The surface of this DUF4440 domain-containing protein from Colwelliaceae poses a problem of mixed chemistry. Acidic and basic side chains lie among aromatic rings, a glycine-rich loop and a partly hydrophobic N-terminal segment, and a binder must compensate for the water it displaces from each polar group.

Target sequence: MKIIKSILVMTLLLNISMSFNLHAHKNDKNEAKIETKNPVIETEAGKAITQFHQALKAGDKVTARALLADDVLIFEGGGVEKSADEYAQHHMLSDMKYLAEINTEVLDYQIKVFGDIAYAMSSSKSTGKYRGKDINSEGMETMVLQKIDGKWKIVHIHWSN

Starting nanobody (VHH): AVQLQASGGGFVQPGGSLRLSCAASGFDVRRYSVGWFRQAPGKEREFVSAIRWGDGQTYYADSVKGRFTISRDNSKNTVYLQMNSLRAEDTATYYCAALDYYGDYDESDYDYWGQGTQVTVSS

In silico complex, binder last:
Amino acid sequence: MKIIKSILVMTLLLNISMSFNLHAHKNDKNEAKIETKNPVIETEAGKAITQFHQALKAGDKVTARALLADDVLIFEGGGVEKSADEYAQHHMLSDMKYLAEINTEVLDYQIKVFGDIAYAMSSSKSTGKYRGKDINSEGMETMVLQKIDGKWKIVHIHWSN
Amino acid sequence: AVQLQASGGGFVQPGGSLRLSCAASGFDVRRYSVGWFRQAPGKEREFVSAIRWGDGQTYYADSVKGRFTISRDNSKNTVYLQMNSLRAEDTATYYCAALDYYGDYDESDYDYWGQGTQVTVSS
């Protein structure tokens, strides 16, 4: 009996050169920074997300922890971490072990920046072997970021599959 | 250090009940999926039941469905297996094990194993 599938899918946002935005005709003064022809991937909020994913992939606990707000809220599979230290003590270590073994390809990616707040949504496909078993799974990620003391920090993550 | 301690086994007549406990230390039971496995003499260890980290969704082998109930008490950091309507074929050593986020609940996916507790069902 095949009873239980993997509960967690890590979404890794790597090397996507795109994004947009989008909403020129929404024409609002509070509209998110719309990507012009050059700089979507280059937003500082987007760079923070890329750096976080790269740190997880590399097992770089210091960098990954530093990119999270101290009181980050992370939702996944009905579970919750309510601080960066809580995530770092267990869930992060598990994610790093997993991501070291698998390859993740981003399928879709969107980020919007509104002054000091940003949100990003993405989907991905993960492939490879973990503990001798083939992995072929899809995942979704939503992140909210806030610029705090001049630095972009992740304040919320929702991971699903 | 992550440790699991299974207890609550014993001798019982067919139709009787037992409750097994899997006490966890060194980790929060909400952040691991916890499973029960059993092994009768001369047989391979087989899956019995599991409770998923986070939302606590439960899973059962067909042979125990309707008779066994797995549950989790977060305040005691303990997972329970309530075994009702026991049968001779339930006689086995019962083990609890913990799986950290990633896996299919297959025996080979579990990272930490408790020592077994013996359940003997005989008339």

All structures and effects on binding described here come from calculation, and none from measurement. Numbering runs sequentially along each chain, not by an antibody scheme. Each design is made from, and compared with, the baseline, meaning the best design so far.

## Design 1: G103P

G103P, in CDR3, is predicted to be very harmful. Gly103 only grazes the target's Ile4 and Lys5, yet with proline no reliable complex is obtained. The loop may need a backbone conformation that proline's ring forbids.

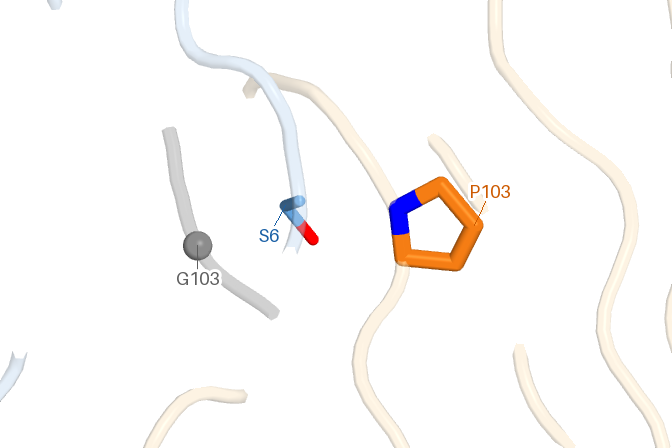
G103P near target Ser6, with the old binder overlaid on the new pose; the old side chain is gray, the new one orange and target residues blue. Only one of the repeated predictions is pictured each time, with dashes for its possible hydrogen bonds; the description keeps to bonds found in a majority of the models.

## Design 2: R31Y

R31Y, in CDR1, leaves predicted binding about unchanged and is not kept. Arginine forms a salt bridge with target Glu86, whereas tyrosine hydrogen-bonds to it and also lies against Glu81 and His90. The wider contact, with new salt bridges from binder Asp100 and Asp111, may offset the lost charge.

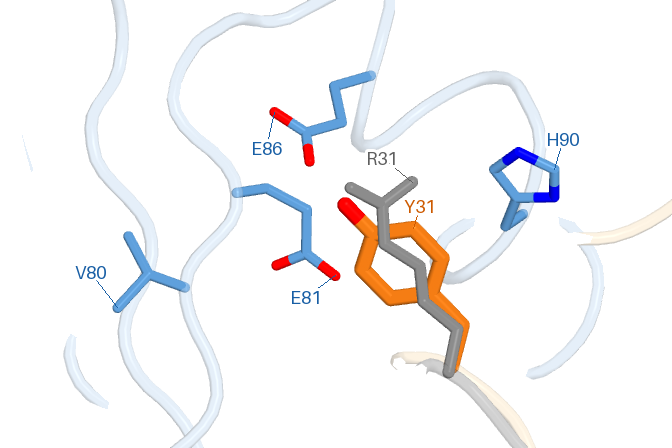
R31Y with target Val80, Glu81, Glu86 and His90.

## Design 3: G54L

The calculation strongly disfavors G54L, in CDR2. Gly54 sits at the edge of the target's Gly77–Gly79 loop, and the leucine variant cannot be placed with confidence. There is probably too little room for a branched side chain.

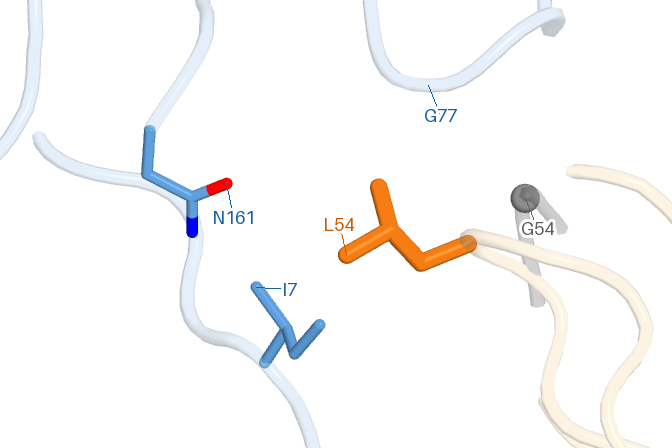
G54L, overlaid on the new pose, with target Ile7, Gly77 and Asn161.

## Design 4: Y105F

With Y105F, in CDR3, the nanobody is expected to be a stronger binder, and this becomes the baseline. Tyrosine brushes target Lys5, while phenylalanine has no consistent partner. The benefit of removing the hydroxyl may be indirect: binder Arg31 now meets target His90, and binder Tyr102 gains a backbone hydrogen bond to target Arg131.

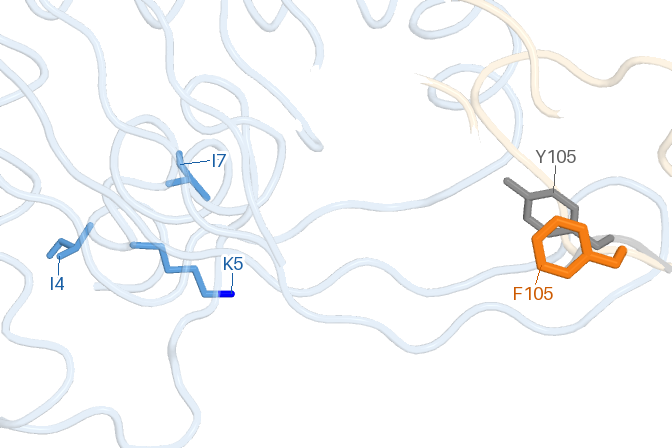
Y105F with target Ile4, Lys5 and Ile7.

## Design 5: G54S and Y102L

Together, G54S and Y102L are predicted to be very harmful. In the baseline, Tyr102 of CDR3 rests against target Ser94, Asp95, Tyr98 and Tyr130 and hydrogen-bonds to Asp95. Leucine lacks both ring and hydroxyl, while serine adds bulk beside the target's glycine loop. No dependable pose results, and either replacement could be responsible.

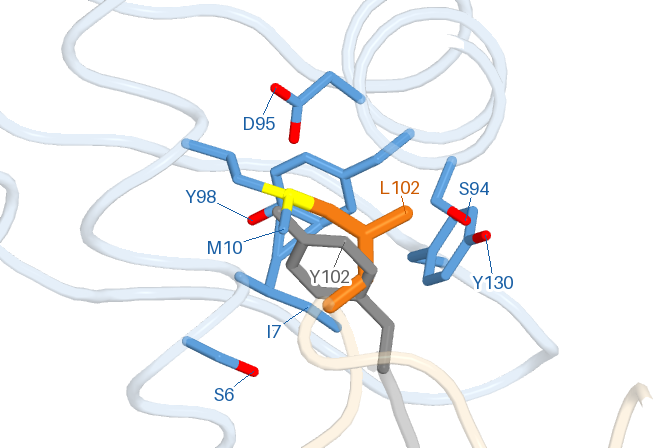
Y102L with target residues including Ser94, Asp95, Tyr98 and Tyr130.

## Design 6: D106N and D111K

The CDR3 pair D106N and D111K is expected to give a much weaker binder. Asp106 and Asp111 form salt bridges with target Lys133 and Arg131, respectively. Neutralizing one and reversing the other leaves no credible complex, plausibly because the loop no longer complements this basic patch.

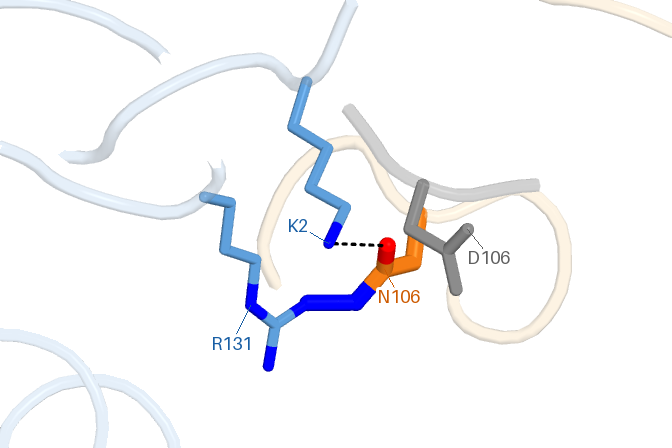
D106N, overlaid on the new pose, with target Lys2 and Arg131.

## Design 7: D106N

D106N alone is also strongly disfavored by the calculation. Asparagine is close to aspartate in size but cannot form the salt bridge to target Lys133, and the binder's placement is again uncertain. This suggests that the charge itself matters, and it leaves the separate effect of D111K unknown.

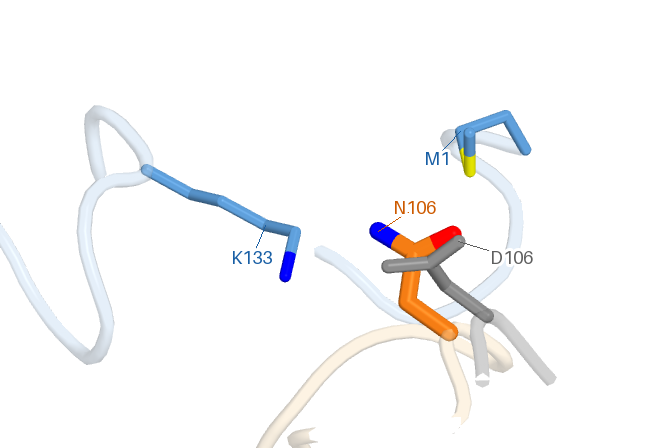
D106N with target Met1 and Lys133.

## Design 8: Y102H

Y102H is predicted to be harmful. Histidine retains contact with target Ser94, Tyr98 and Tyr130 and a hydrogen bond to Asp95, but loses the packing against Asp95 and the backbone bond to Arg131. The binder shifts and its CDR1 contacts rearrange, so the smaller ring seems only a partial substitute.

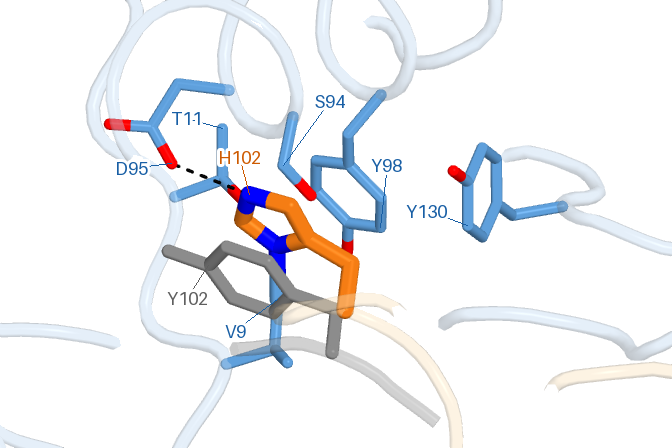
Y102H, overlaid on the new pose, with target residues including Ser94, Asp95, Tyr98 and Tyr130.

## Design 9: R31K

The calculation favors R31K, which joins Y105F in the baseline. Lysine keeps the salt bridges that arginine makes in this background with target Glu81 and Glu86. In a shifted pose, the residue adds a hydrogen bond to the backbone of target Val80 and a backbone hydrogen bond with His90. Its compact charged tip may fit this acidic site better.

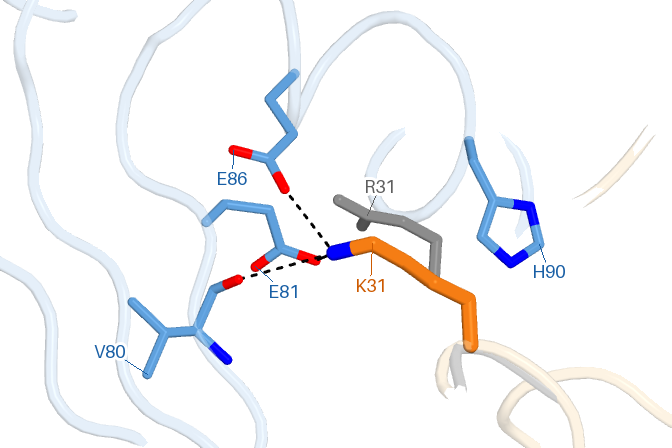
R31K, overlaid on the new pose, with target Val80, Glu81, Glu86 and His90.

## Design 10: D100A and D111F

A much weaker binder is expected from D100A with D111F. Asp100, in CDR3, hydrogen-bonds to target Ser94 and pairs with Lys97, while binder Asp111 pairs with target Arg131. Nonpolar side chains can supply none of these interactions, and no trustworthy pose emerges. The two effects cannot be separated.

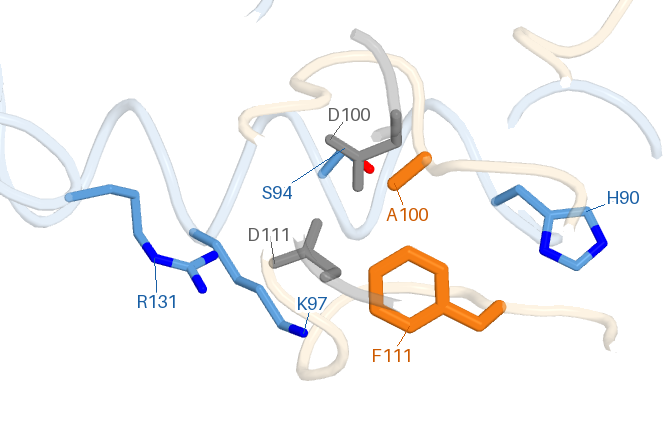
D100A and D111F with target His90, Ser94, Lys97 and Arg131.

## Design 11: D104E

D104E, in CDR3, is predicted to be harmless but no improvement, so the baseline stands. As the pose shifts, the longer acid exchanges a salt bridge with target Lys133 for contact with Ile4. That bridge may be dispensable because binder Asp106 and Asp109 also engage the same lysine.

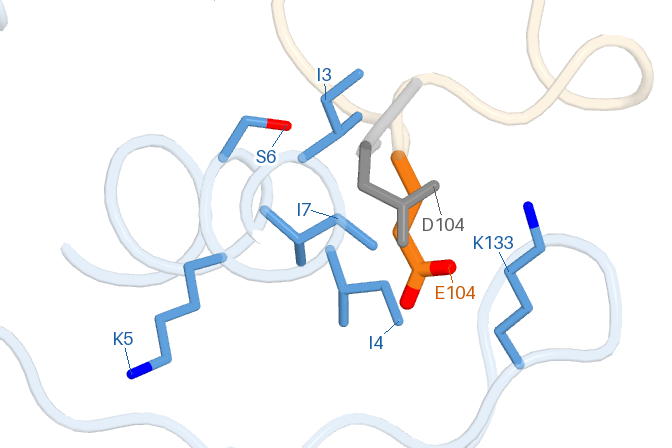
D104E with target Ile3 to Ile7 and Lys133.

## Design 12: K31H and D109Y

The combination of K31H and D109Y is disfavored by the calculation. His31 touches target His90 but loses lysine's salt bridges and hydrogen bonds. Tyr109, in CDR3, lies against target Tyr130, Arg131 and Lys133, giving up aspartate's backbone bond to Arg131 and salt bridge to Lys133. Added packing apparently fails to repay the polar losses, though neither replacement can be blamed alone.

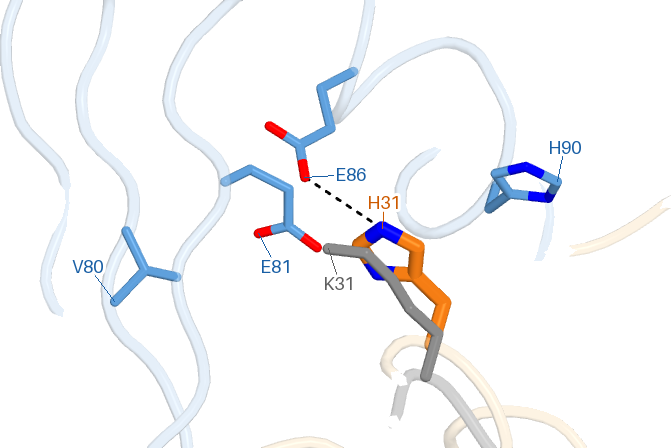
K31H with target Val80, Glu81, Glu86 and His90.

## Design 13: Y101M

Y101M, in CDR3, is expected to make a weaker binder. Tyrosine spans target His90, His91 and Ser94 and hydrogen-bonds to Glu81; methionine keeps only His91. The pose moves and binder Asp100 loses its hydrogen bond to target Ser94, suggesting that the ring also helps position its neighbor.

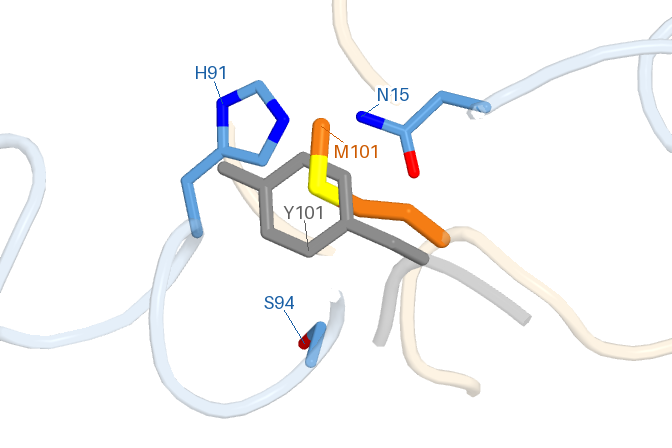
Y101M, overlaid on the new pose, with target Asn15, His91 and Ser94.

## Design 14: Y59Q

The calculation is indifferent to Y59Q, in CDR2, and tyrosine is retained. Contact with target Ile4 gives way, in a shifted pose, to contact with Met1 and a hydrogen bond to its backbone. The target's N-terminus appears to accept either arrangement.

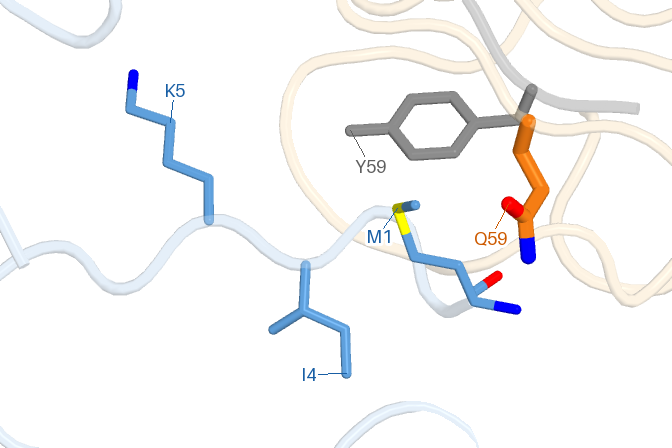
Y59Q with target Met1, Ile4 and Lys5.

## Design 15: L99V and E107S

L99V and E107S, both in CDR3, are jointly predicted to be helpful and enter the baseline. Position 99 scarcely reaches target Arg131 before or after, and position 107 has no lasting target contact. The pose shifts, bringing binder Phe105 against target Met1 and parting binder Asp104 from target Lys133. These contacts neither explain the gain clearly nor assign it to one replacement.

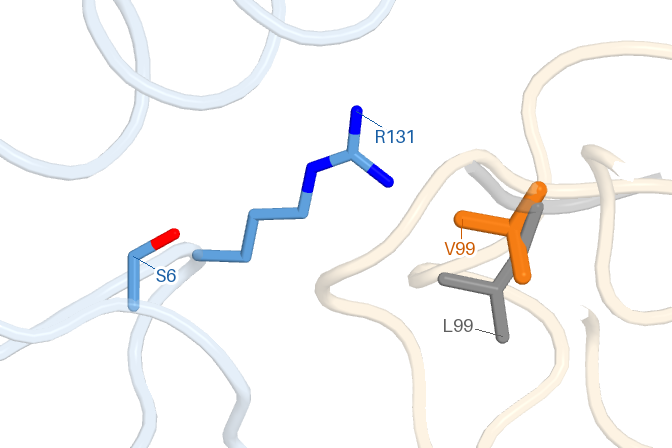
L99V with target Ser6 and Arg131.

## Design 16: K31Y

K31Y is predicted to be very harmful. Tyrosine makes the same contacts as in Design 2, but here it displaces salt bridges to both target Glu81 and Glu86 and a backbone bond with His90. Binder Tyr32 and Tyr101 also lose contact with that histidine as the pose shifts. The cost of tyrosine thus seems to depend on the residue it replaces and on the surrounding sequence.

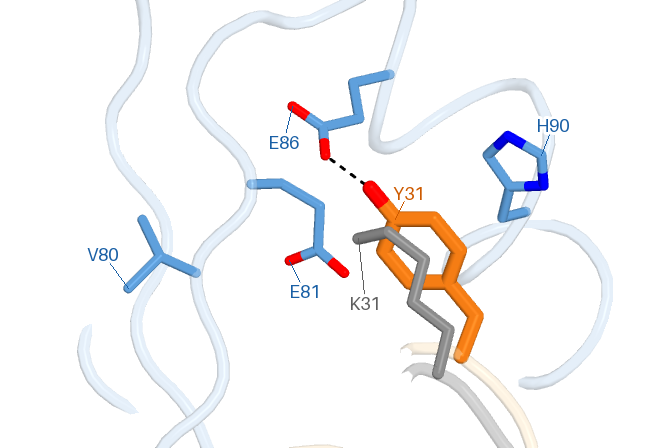
K31Y with target Val80, Glu81, Glu86 and His90.

## Design 17: Y102V

The calculation strongly disfavors Y102V. Tyr102 now touches target Lys5 and Ser6 as well as its partners around Asp95 and Tyr98, and with valine no convincing complex forms. A short aliphatic group presumably cannot span this site, and it offers Asp95 no hydrogen bond.

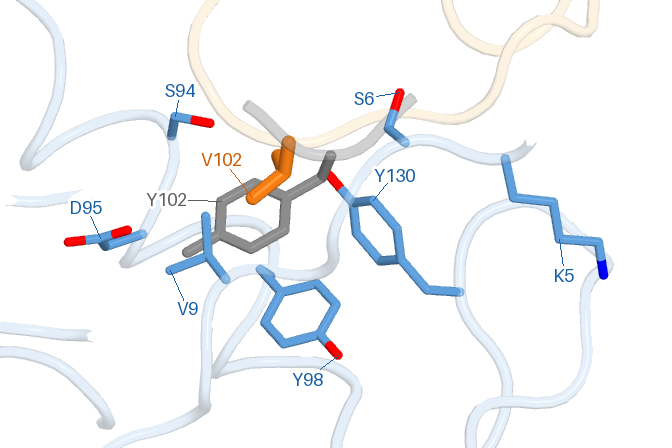
Y102V with target residues including Lys5, Ser6, Asp95, Tyr98 and Tyr130.

## Design 18: Y59L

Y59L is expected to yield a much weaker binder. Tyr59 lies against target Met1 in this baseline, whereas the leucine variant has no well-defined pose. Since glutamine is tolerated in an earlier background, a long side chain with a polar end may matter, but this contact alone does not explain so large a loss.

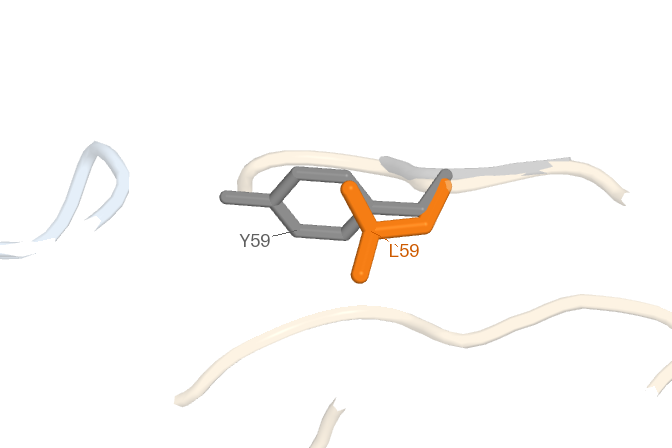
Y59L, overlaid on the new pose, with no target residue close enough to be drawn.

## The resulting interface

The best design overall is Design 15, carrying R31K, L99V, Y105F and E107S. It is expected to be a much stronger binder than the start, although its interface is predicted with only moderate confidence.

Final sequence: AVQLQASGGGFVQPGGSLRLSCAASGFDVRKYSVGWFRQAPGKEREFVSAIRWGDGQTYYADSVKGRFTISRDNSKNTVYLQMNSLRAEDTATYYCAAVDYYGDFDSSDYDYWGQGTQVTVSS

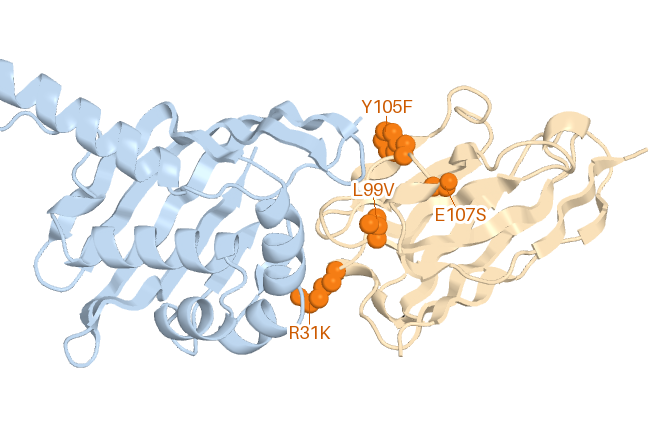
The final complex, with the target pale blue, the binder pale orange and side chains that differ from the start as orange spheres.

The predictions favor a binder that matches both charged patches: lysine at position 31 for target Glu81 and Glu86, and aspartates at 106, 109 and 111 for target Arg131 and Lys133. Of these acids, only Asp106 is tested alone; the others, like Asp100 opposite target Ser94, are supported by contacts and paired replacements. Tyrosines at binder positions 101 and 102 combine ring packing with hydrogen bonds to target Glu81 and Asp95.

At the periphery, the calculation prefers binder Phe105 and the Val99–Ser107 pair, and it tolerates Glu104 and Gln59. It disfavors proline at 103, leucine at 54 or 59, smaller side chains at 101 and 102, and loss of the charge on Lys31 or Asp106.